# Nanobody designs against TsaE

The target was the tRNA threonylcarbamoyladenosine biosynthesis protein TsaE from Burkholderiaceae.

Target sequence: MPAAPVASVEPLTPLSERVFELPDEAASLAFGERFANALRATRAGLHVHLLGDLGAGKTTLVRATLHALGHTGRVRSPTYTLVEPYRIVPREDDVNELEAPRVYDIYHFDLYRFADPAEWIEAGFREYFDGHALCLVEWPQKAGALIGAPDLSLSLDLAGEGRVLTARAYSARGKDCLDRC

Starting nanobody (numbered sequentially along the chain): QVQLVESGGGSVQAGGSLRLSCAASGSLSDFKYVAWFRQAPGKGREGVAVISKKTYYADAVKGRFTISQDNAKNTLYLQMNSLKPEDTAMYYCAAFNWDPDYDDYPDIYNNVYWGQGTQVTVSS

Structure prediction before any mutation:
Amino acid sequence: MPAAPVASVEPLTPLSERVFELPDEAASLAFGERFANALRATRAGLHVHLLGDLGAGKTTLVRATLHALGHTGRVRSPTYTLVEPYRIVPREDDVNELEAPRVYDIYHFDLYRFADPAEWIEAGFREYFDGHALCLVEWPQKAGALIGAPDLSLSLDLAGEGRVLTARAYSARGKDCLDRC
Amino acid sequence: QVQLVESGGGSVQAGGSLRLSCAASGSLSDFKYVAWFRQAPGKGREGVAVISKKTYYADAVKGRFTISQDNAKNTLYLQMNSLKPEDTAMYYCAAFNWDPDYDDYPDIYNNVYWGQGTQVTVSS
Repeated sequence: MPAAPVASVEPLTPLSERVFELPDEAASLAFGERFANALRATRAGLHVHLLGDLGAGKTTLVRATLHALGHTGRVRSPTYTLVEPYRIVPREDDVNELEAPRVYDIYHFDLYRFADPAEWIEAGFREYFDGHALCLVEWPQKAGALIGAPDLSLSLDLAGEGRVLTARAYSARGKDCLDRC
Repeated sequence: QVQLVESGGGSVQAGGSLRLSCAASGSLSDFKYVAWFRQAPGKGREGVAVISKKTYYADAVKGRFTISQDNAKNTLYLQMNSLKPEDTAMYYCAAFNWDPDYDDYPDIYNNVYWGQGTQVTVSS
């Protein structure tokens, strides 16, 4: 006699959702600055999914966020290398005027070229999701469920000449970050 | 429509072995992906081994764990040898399909059939 269906894990249901209208590129860059400030204040690692079609502005958002966090070099999507690491070391004046110093380990993923979600398992990326690093993942659906649930998703959709960003938090860490945006 | 029930978990000393089973109420062969995941306390759920067109293993378990499937019994297995304390986790059976052109977010998570989990504890 079969038992009632057993839900092993609650469905991926957001704890909160916020919508941001981004009418032009300047607004998108400003959101990246706000997101960077929220990340600094959260003081914990996050698993972040970036959603949207080609050209929706995902990499632009990553670039704005990394620059606001202190990265000074180029930022492009790692479509062939799959992951690009960044290490952001606080400047001395930031330490003297701000909270306790913190080194950011950041990993930017682009899974667009995955042919099979099982590639996620073999790629050995699990170590990057250690609870301390910021992981920004473009095209996370290419890894299916194998990539794991995010703390936060940021979905960019076209709206006229601008974008609408829908942010959904799936964990307490994600919600804390989203609340600060 | 499928129900998945794991069994075979327990406590074992490092270096020991356990075999997990996942009994399915329907045909596992209808799914492109059948897998074992694990979740340690305070961590996210992570894939450990997957059967699709071929078999895939996370680096941390390669050579120690073997995933196998018995379609006649509708059962998925995970043979775990040379167990280490870091293998301590709740282990989950999963079955799902995936279509890169059709699956919407978050359906890639909500359309996975999960078991309730079985605990594996490895003491040093």

All structures and outcomes here come from computational predictions, not from binding measurements.

## I108R + Y109F

I108R + Y109F gave a large predicted loss relative to the starting sequence. In the nanobody's CDR3, I108 had rested on target Q141 and G144, while Y109 lay against target L12, A145, G148 and A149 and hydrogen-bonded to the G148 backbone. The mutant could not be docked reliably. A long, charged arginine may fit poorly against this shallow surface, but the design did not separate the two mutations.

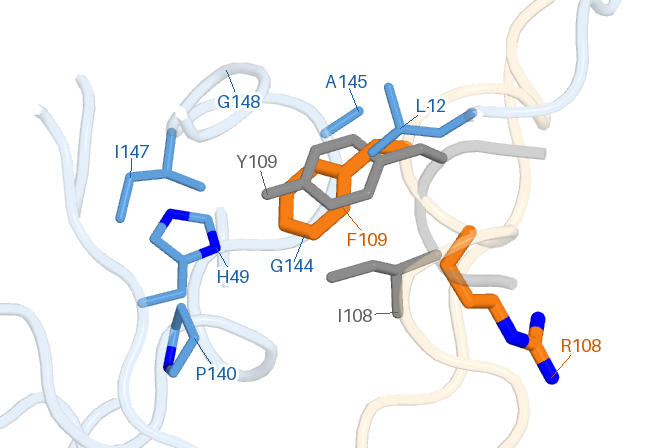
Y109F and I108R near target L12, G144, A145 and G148, with old side chains in gray, new ones in orange and target residues in blue. Throughout, dashed lines are the polar contacts of just the one model drawn; the text goes by what most predictions agree on, which may be fewer bonds.

## Y33R + V50L + Y109L

Y33R + V50L + Y109L was predicted to diminish binding sharply. Y33 in CDR1 had hydrogen-bonded to target D116 and leaned on P117, and V50 in CDR2 had touched target I121 and L146. No dependable complex emerged. Adding charge beside a proline, enlarging the valine or removing the ring at 109 could each have disturbed the nonpolar fit.

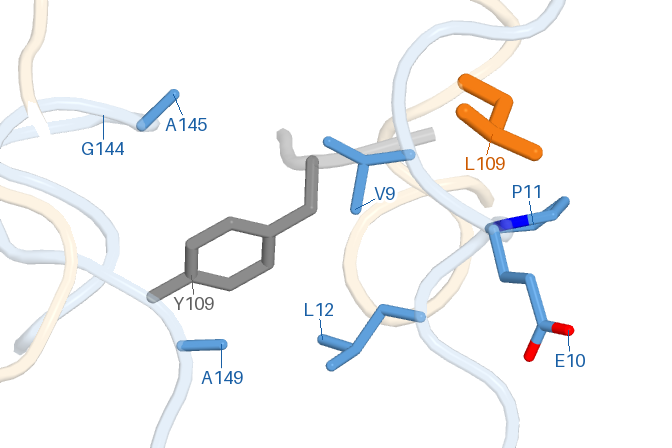
Y109L, laid onto the earlier design's pose, near target P11, L12, A145 and A149.

## S52M + A58S + Y105H

S52M + A58S + Y105H was computed to be strongly unfavorable. The CDR2 residues S52 and A58 had only grazed target D116 and I121, respectively. Y105 in CDR3 had covered the target's strand residues H49 and L51, with a hydrogen bond to H49. The binding mode became uncertain, perhaps because histidine lacked the tyrosine's reach or methionine needed more room than serine.

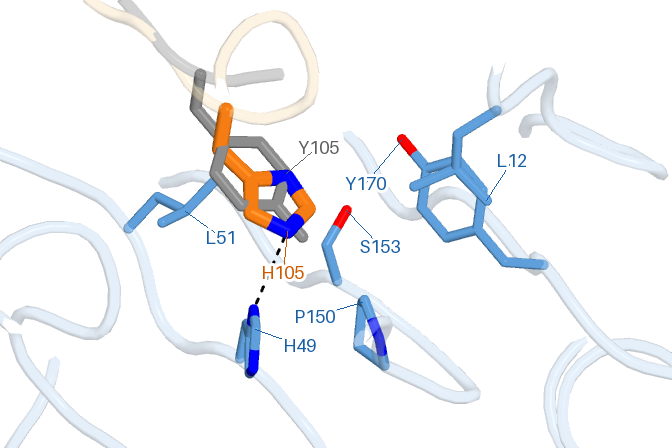
Y105H near target H49, L51, P150 and Y170.

## Y33N + W98Y

Y33N + W98Y was predicted to bind far worse. N33 only brushed target D116 and no longer covered P117. In CDR3, Y98 kept the tryptophan's hydrogen bond to the target Q141 backbone but lay against Q141 and G144 instead of P117. Both positions thus gave up the proline, a plausible cost that a new hydrogen bond from nanobody S52 to target D116 did not offset.

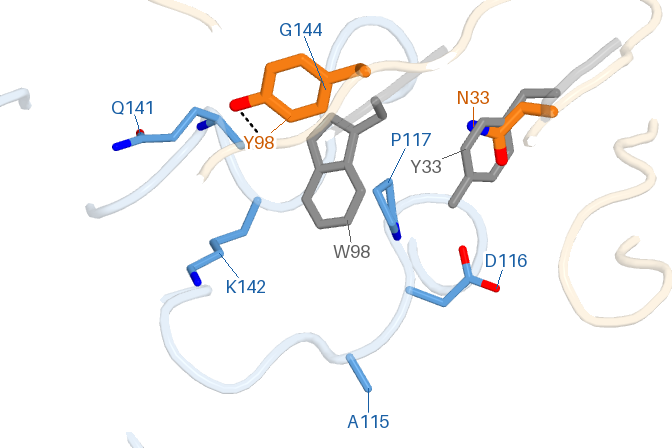
W98Y and Y33N near target D116, P117, Q141 and G144.

## Y33S + Y56L

A large predicted loss followed Y33S + Y56L. Y56 in CDR2 had lain along target A118 and E122, on the helix whose first residue, P117, met nanobody Y33. With both rings gone, the model found no convincing placement. The smaller side chains probably left too much of this helix uncovered.

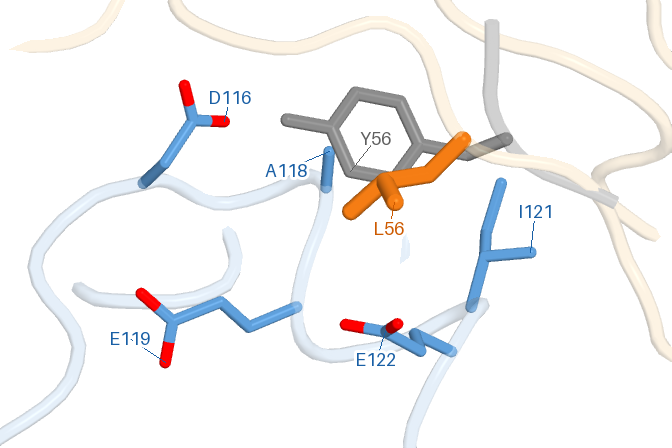
Y56L near target D116, A118, I121 and E122.

## P106E + Y109F

P106E + Y109F was predicted to boost binding and became the parent sequence. F109 retained the tyrosine's contacts with target L12, A145, G148 and A149 without the hydrogen bond to G148, suggesting that the ring mattered more than the hydroxyl. E106 in CDR3 gave up the proline's contact with target L12 and had no consistent partner in this model, so the contacts did not explain the gain. The result did make I108R the likelier cause of the loss in I108R + Y109F.

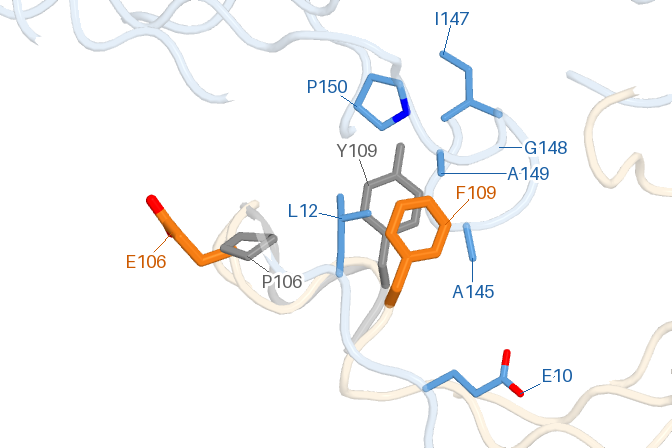
Y109F and P106E near target L12, A145, G148 and A149.

## S52I + F96I + I108F

Compared with the new parent sequence, S52I + F96I + I108F was predicted to be very harmful. S52 had sat at the edge of target D116 and A118, F96 in CDR3 against target L146, and I108 against target G144. The mutant had no trustworthy docked structure. All three replacements were hydrophobic, so shape may have been the problem, with added bulk at 52 and 108 and a missing ring at 96.

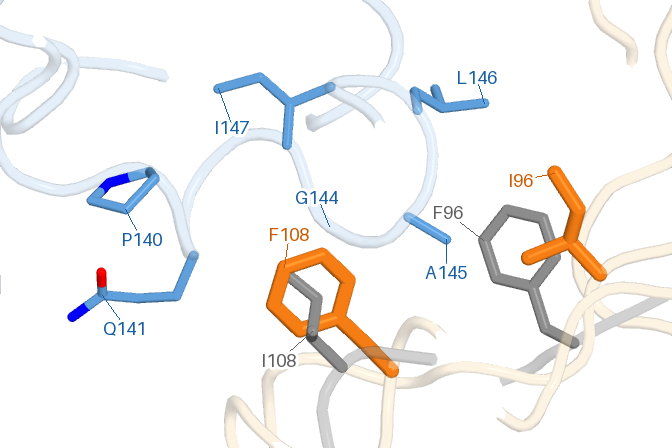
I108F and F96I near target Q141, G144, A145 and L146.

## Y33F + Y56R + F109Y

Y33F + Y56R + F109Y was predicted to bind worse. F33 stayed on target P117 but could not hydrogen-bond to D116, and Y109 restored the bond to the target G148 backbone. R56 formed salt bridges with target D116 and E122 while losing the tyrosine's contact with I121. The new polar interactions did not yield a net benefit, possibly because a flexible arginine covered the helix less well than a ring.

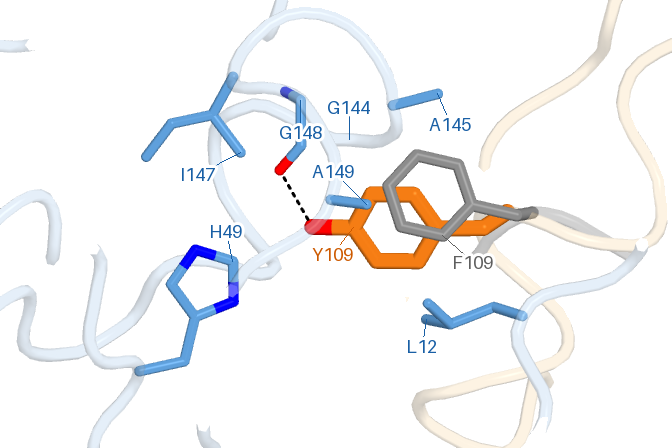
F109Y near target L12, A145, G148 and A149.

## K54R + T55K + D103T

K54R + T55K + D103T produced a predicted gain and was carried forward as the parent sequence. None of the original residues had held a lasting contact with the target. In CDR2, R54 now formed a salt bridge with target E122 and K55 came just within reach of it, while T103 in CDR3 remained unengaged. Nanobody W98 also picked up target P117 and K142. Positive charge beside the acidic helix was a plausible source of the gain, although no mutation was tested alone.

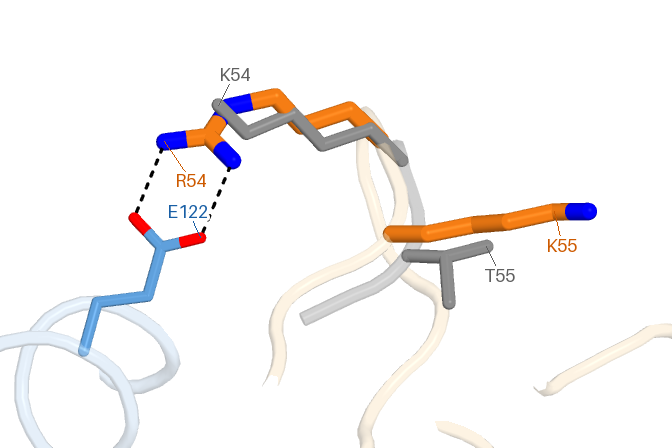
K54R and T55K near target E122.

## T103D + E106A

T103D + E106A was predicted to be harmless, ranking about level with the parent sequence, which was retained. Position 103 had no regular target partner with either residue. In the parent's model, E106 had come to touch target L12, form a salt bridge with R168 and hydrogen-bond to Y170. Alanine lost all of these at little apparent cost, suggesting that they were dispensable, unless restoring D103 compensated.

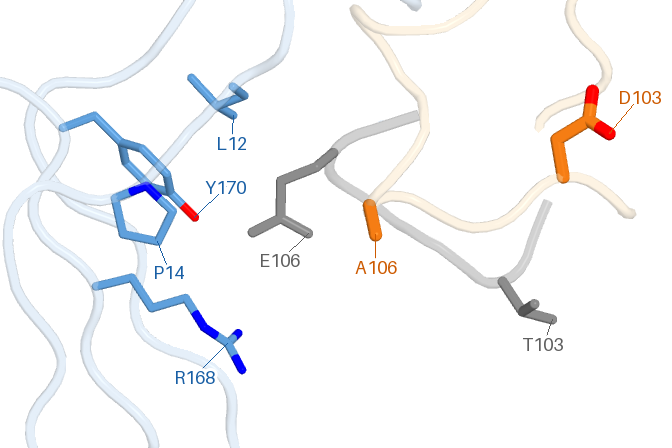
E106A and T103D near target L12, R168 and Y170.

## Y56N + D59L + F109T

Y56N + D59L + F109T was computed to be unfavorable. N56 kept target A118 and hydrogen-bonded to E122 but lost I121. Position 59 in CDR2 remained peripheral. T109 touched only target L12, whereas phenylalanine had also reached A145, I147, G148 and A149, and neighboring N110 lost its hydrogen bond to the target L12 backbone. Reduced coverage at the two aromatic positions was the likeliest explanation.

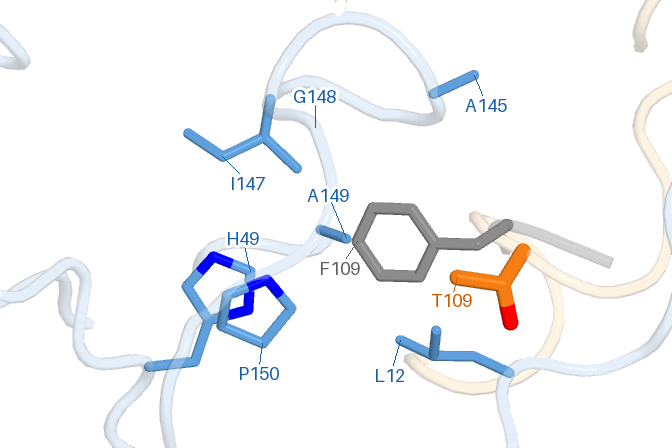
F109T near target L12, A145, I147, G148 and A149.

## E106A + N111L

E106A + N111L was predicted to diminish binding. A106 again dropped the contacts with target L12, R168 and Y170, and position 111 in CDR3 made no stable target contact as either asparagine or leucine. Because E106A had been tolerated alongside T103D, suspicion fell on N111L. An effect on the loop's shape was possible, but the contacts did not establish one.

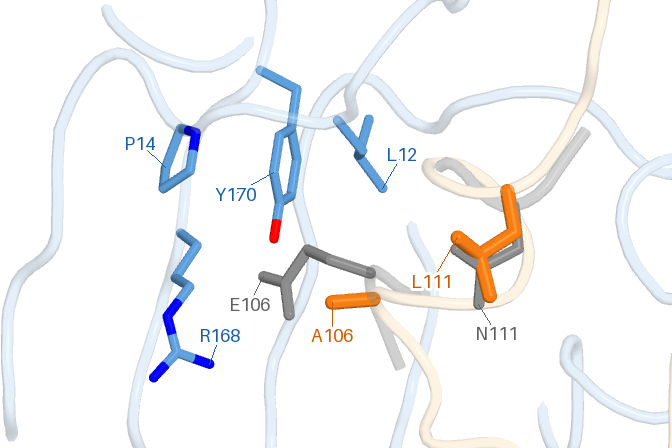
E106A and N111L near target L12, P14, R168 and Y170.

## D30S + K32E + Y33L

D30S + K32E + Y33L, all in CDR1, was predicted to be helpful and became the parent sequence. Positions 30 and 32 had no persistent target contacts before or after. L33 kept target P117 but released D116. CDR2 took over, with nanobody S52 and Y56 hydrogen-bonding to target D116 and K53 to the target A115 backbone. Leucine may have covered the proline while leaving room for these bonds, though its contribution was not isolated.

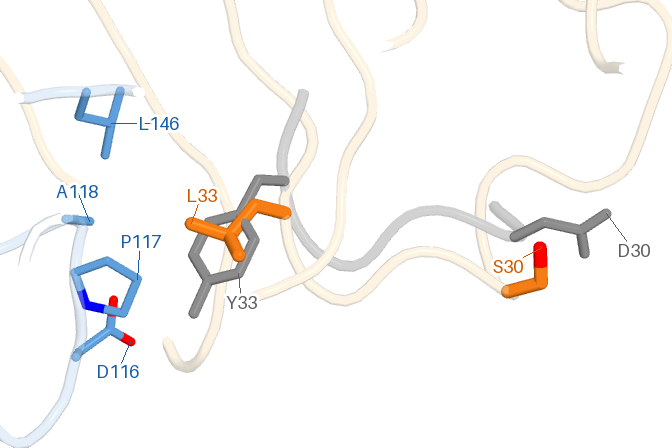
Y33L and D30S near target D116, P117 and A118.

## S52F + F96L + Y102F

S52F + F96L + Y102F gave a large predicted loss. F52 pressed against target D116 and P117 in place of the serine's hydrogen bond, and nanobody L33 and K53 lost their hold on target P117 and A115, consistent with crowding. In CDR3, L96 no longer reached target A145 or L146, and F102 lost the tyrosine's contact with target Q141. Any of these changes could have contributed.

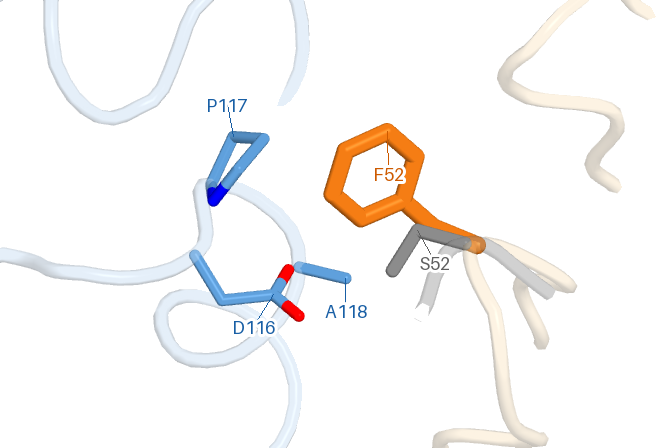
S52F near target D116, P117 and A118.

## L33V + R54D + Y56L

L33V + R54D + Y56L was predicted to bind much worse. The shorter V33 scarcely reached target P117. D54 lost the salt bridge to target E122 and brought negative charge toward an acidic surface. L56 still touched target A118 and E122 but lost E119 and the hydrogen bond to D116. Together, the mutations appeared to loosen both the polar and the nonpolar grip on this helix.

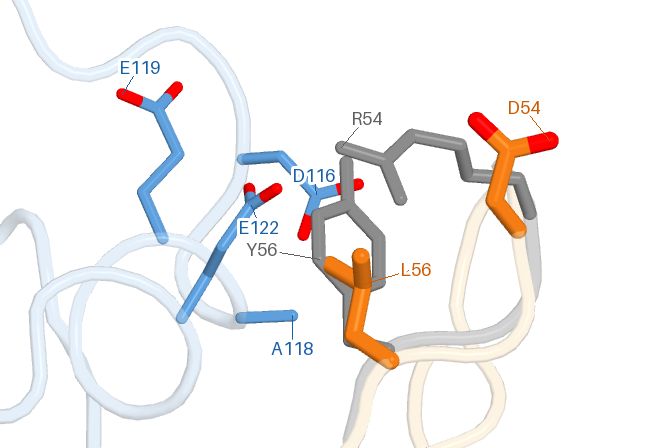
Y56L and R54D near target D116, A118, E119 and E122.

## S52K + N110F

S52K + N110F was computed to be highly unfavorable. K52 formed a salt bridge with target D116, but the neighboring L33, K53 and Y56 lost contacts with target P117, A115 and D116, respectively. As with phenylalanine, a larger residue at 52 seemed to displace its neighbors. In CDR3, F110 kept target P11 but lost the asparagine's contact and backbone hydrogen bond with target L12.

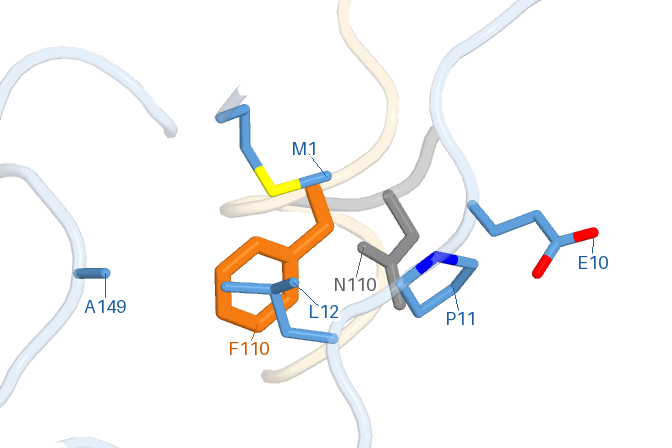
N110F near target E10, P11 and L12.

## K53Y + Y57F

K53Y + Y57F, both in CDR2, resulted in a predicted loss. Y53 rested on target D116 but lacked the hydrogen bonds that K53 had made to the target A115 backbone and, through its own backbone, to D116. Position 57 only skimmed target I121 and E122 with either ring. Nanobody W98 also lost target A115 and its bond to the K142 backbone. K53Y therefore seemed the more likely cause.

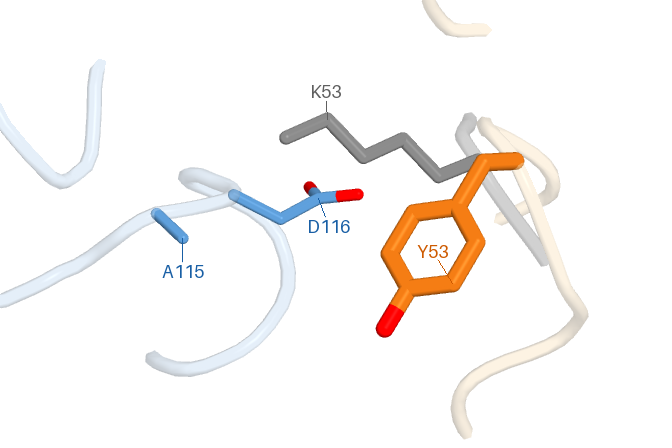
K53Y near target A115 and D116.

## What the predictions favor against TsaE

The best design carried D30S + K32E + Y33L + K54R + T55K + D103T + P106E + Y109F. It had a confidently modelled interface and was predicted to bind far better than the starting nanobody.

Final sequence: QVQLVESGGGSVQAGGSLRLSCAASGSLSSFELVAWFRQAPGKGREGVAVISKRKYYADAVKGRFTISQDNAKNTLYLQMNSLKPEDTAMYYCAAFNWDPDYTDYEDIFNNVYWGQGTQVTVSS

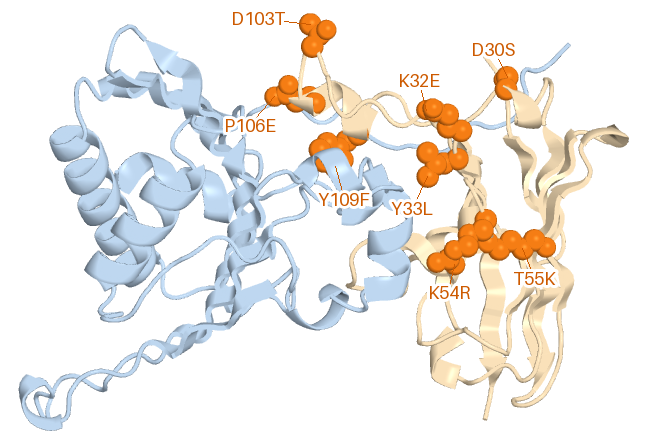
The final complex, with the target in pale blue, the nanobody in pale orange and side chains differing from the start as orange spheres.

Around the target's acidic stretch from D116 to E122, the predictions favored nonpolar cover ringed by hydrogen bonds and positive charge. Nanobody L33 and W98 covered target P117, a small S52 and an aromatic Y56 bonded to D116, K53 bonded to the A115 backbone, and R54 paired with E122. Framework E46 added a salt bridge to target R126.

On the neighboring, more hydrophobic surface, they favored aromatic and aliphatic side chains. Nanobody F37, V50 and F96 met target L146, I108 lay on Q141 and G144, Y105 covered H49 and L51, and F109 spanned L12 and the stretch from A145 to P150. N110 held the target L12 backbone, while the salt bridge from E106 to target R168 appeared optional.

The predictions argued against enlarging S52, placing short or charged residues at 33, putting an acid at 54, adding bulk at 108, or removing the rings at 56, 96 and 109. Because mutations were always tested in combination, these preferences remain inferences. Overall, the predictions favored preserving a close fit over adding salt bridges that displaced existing contacts.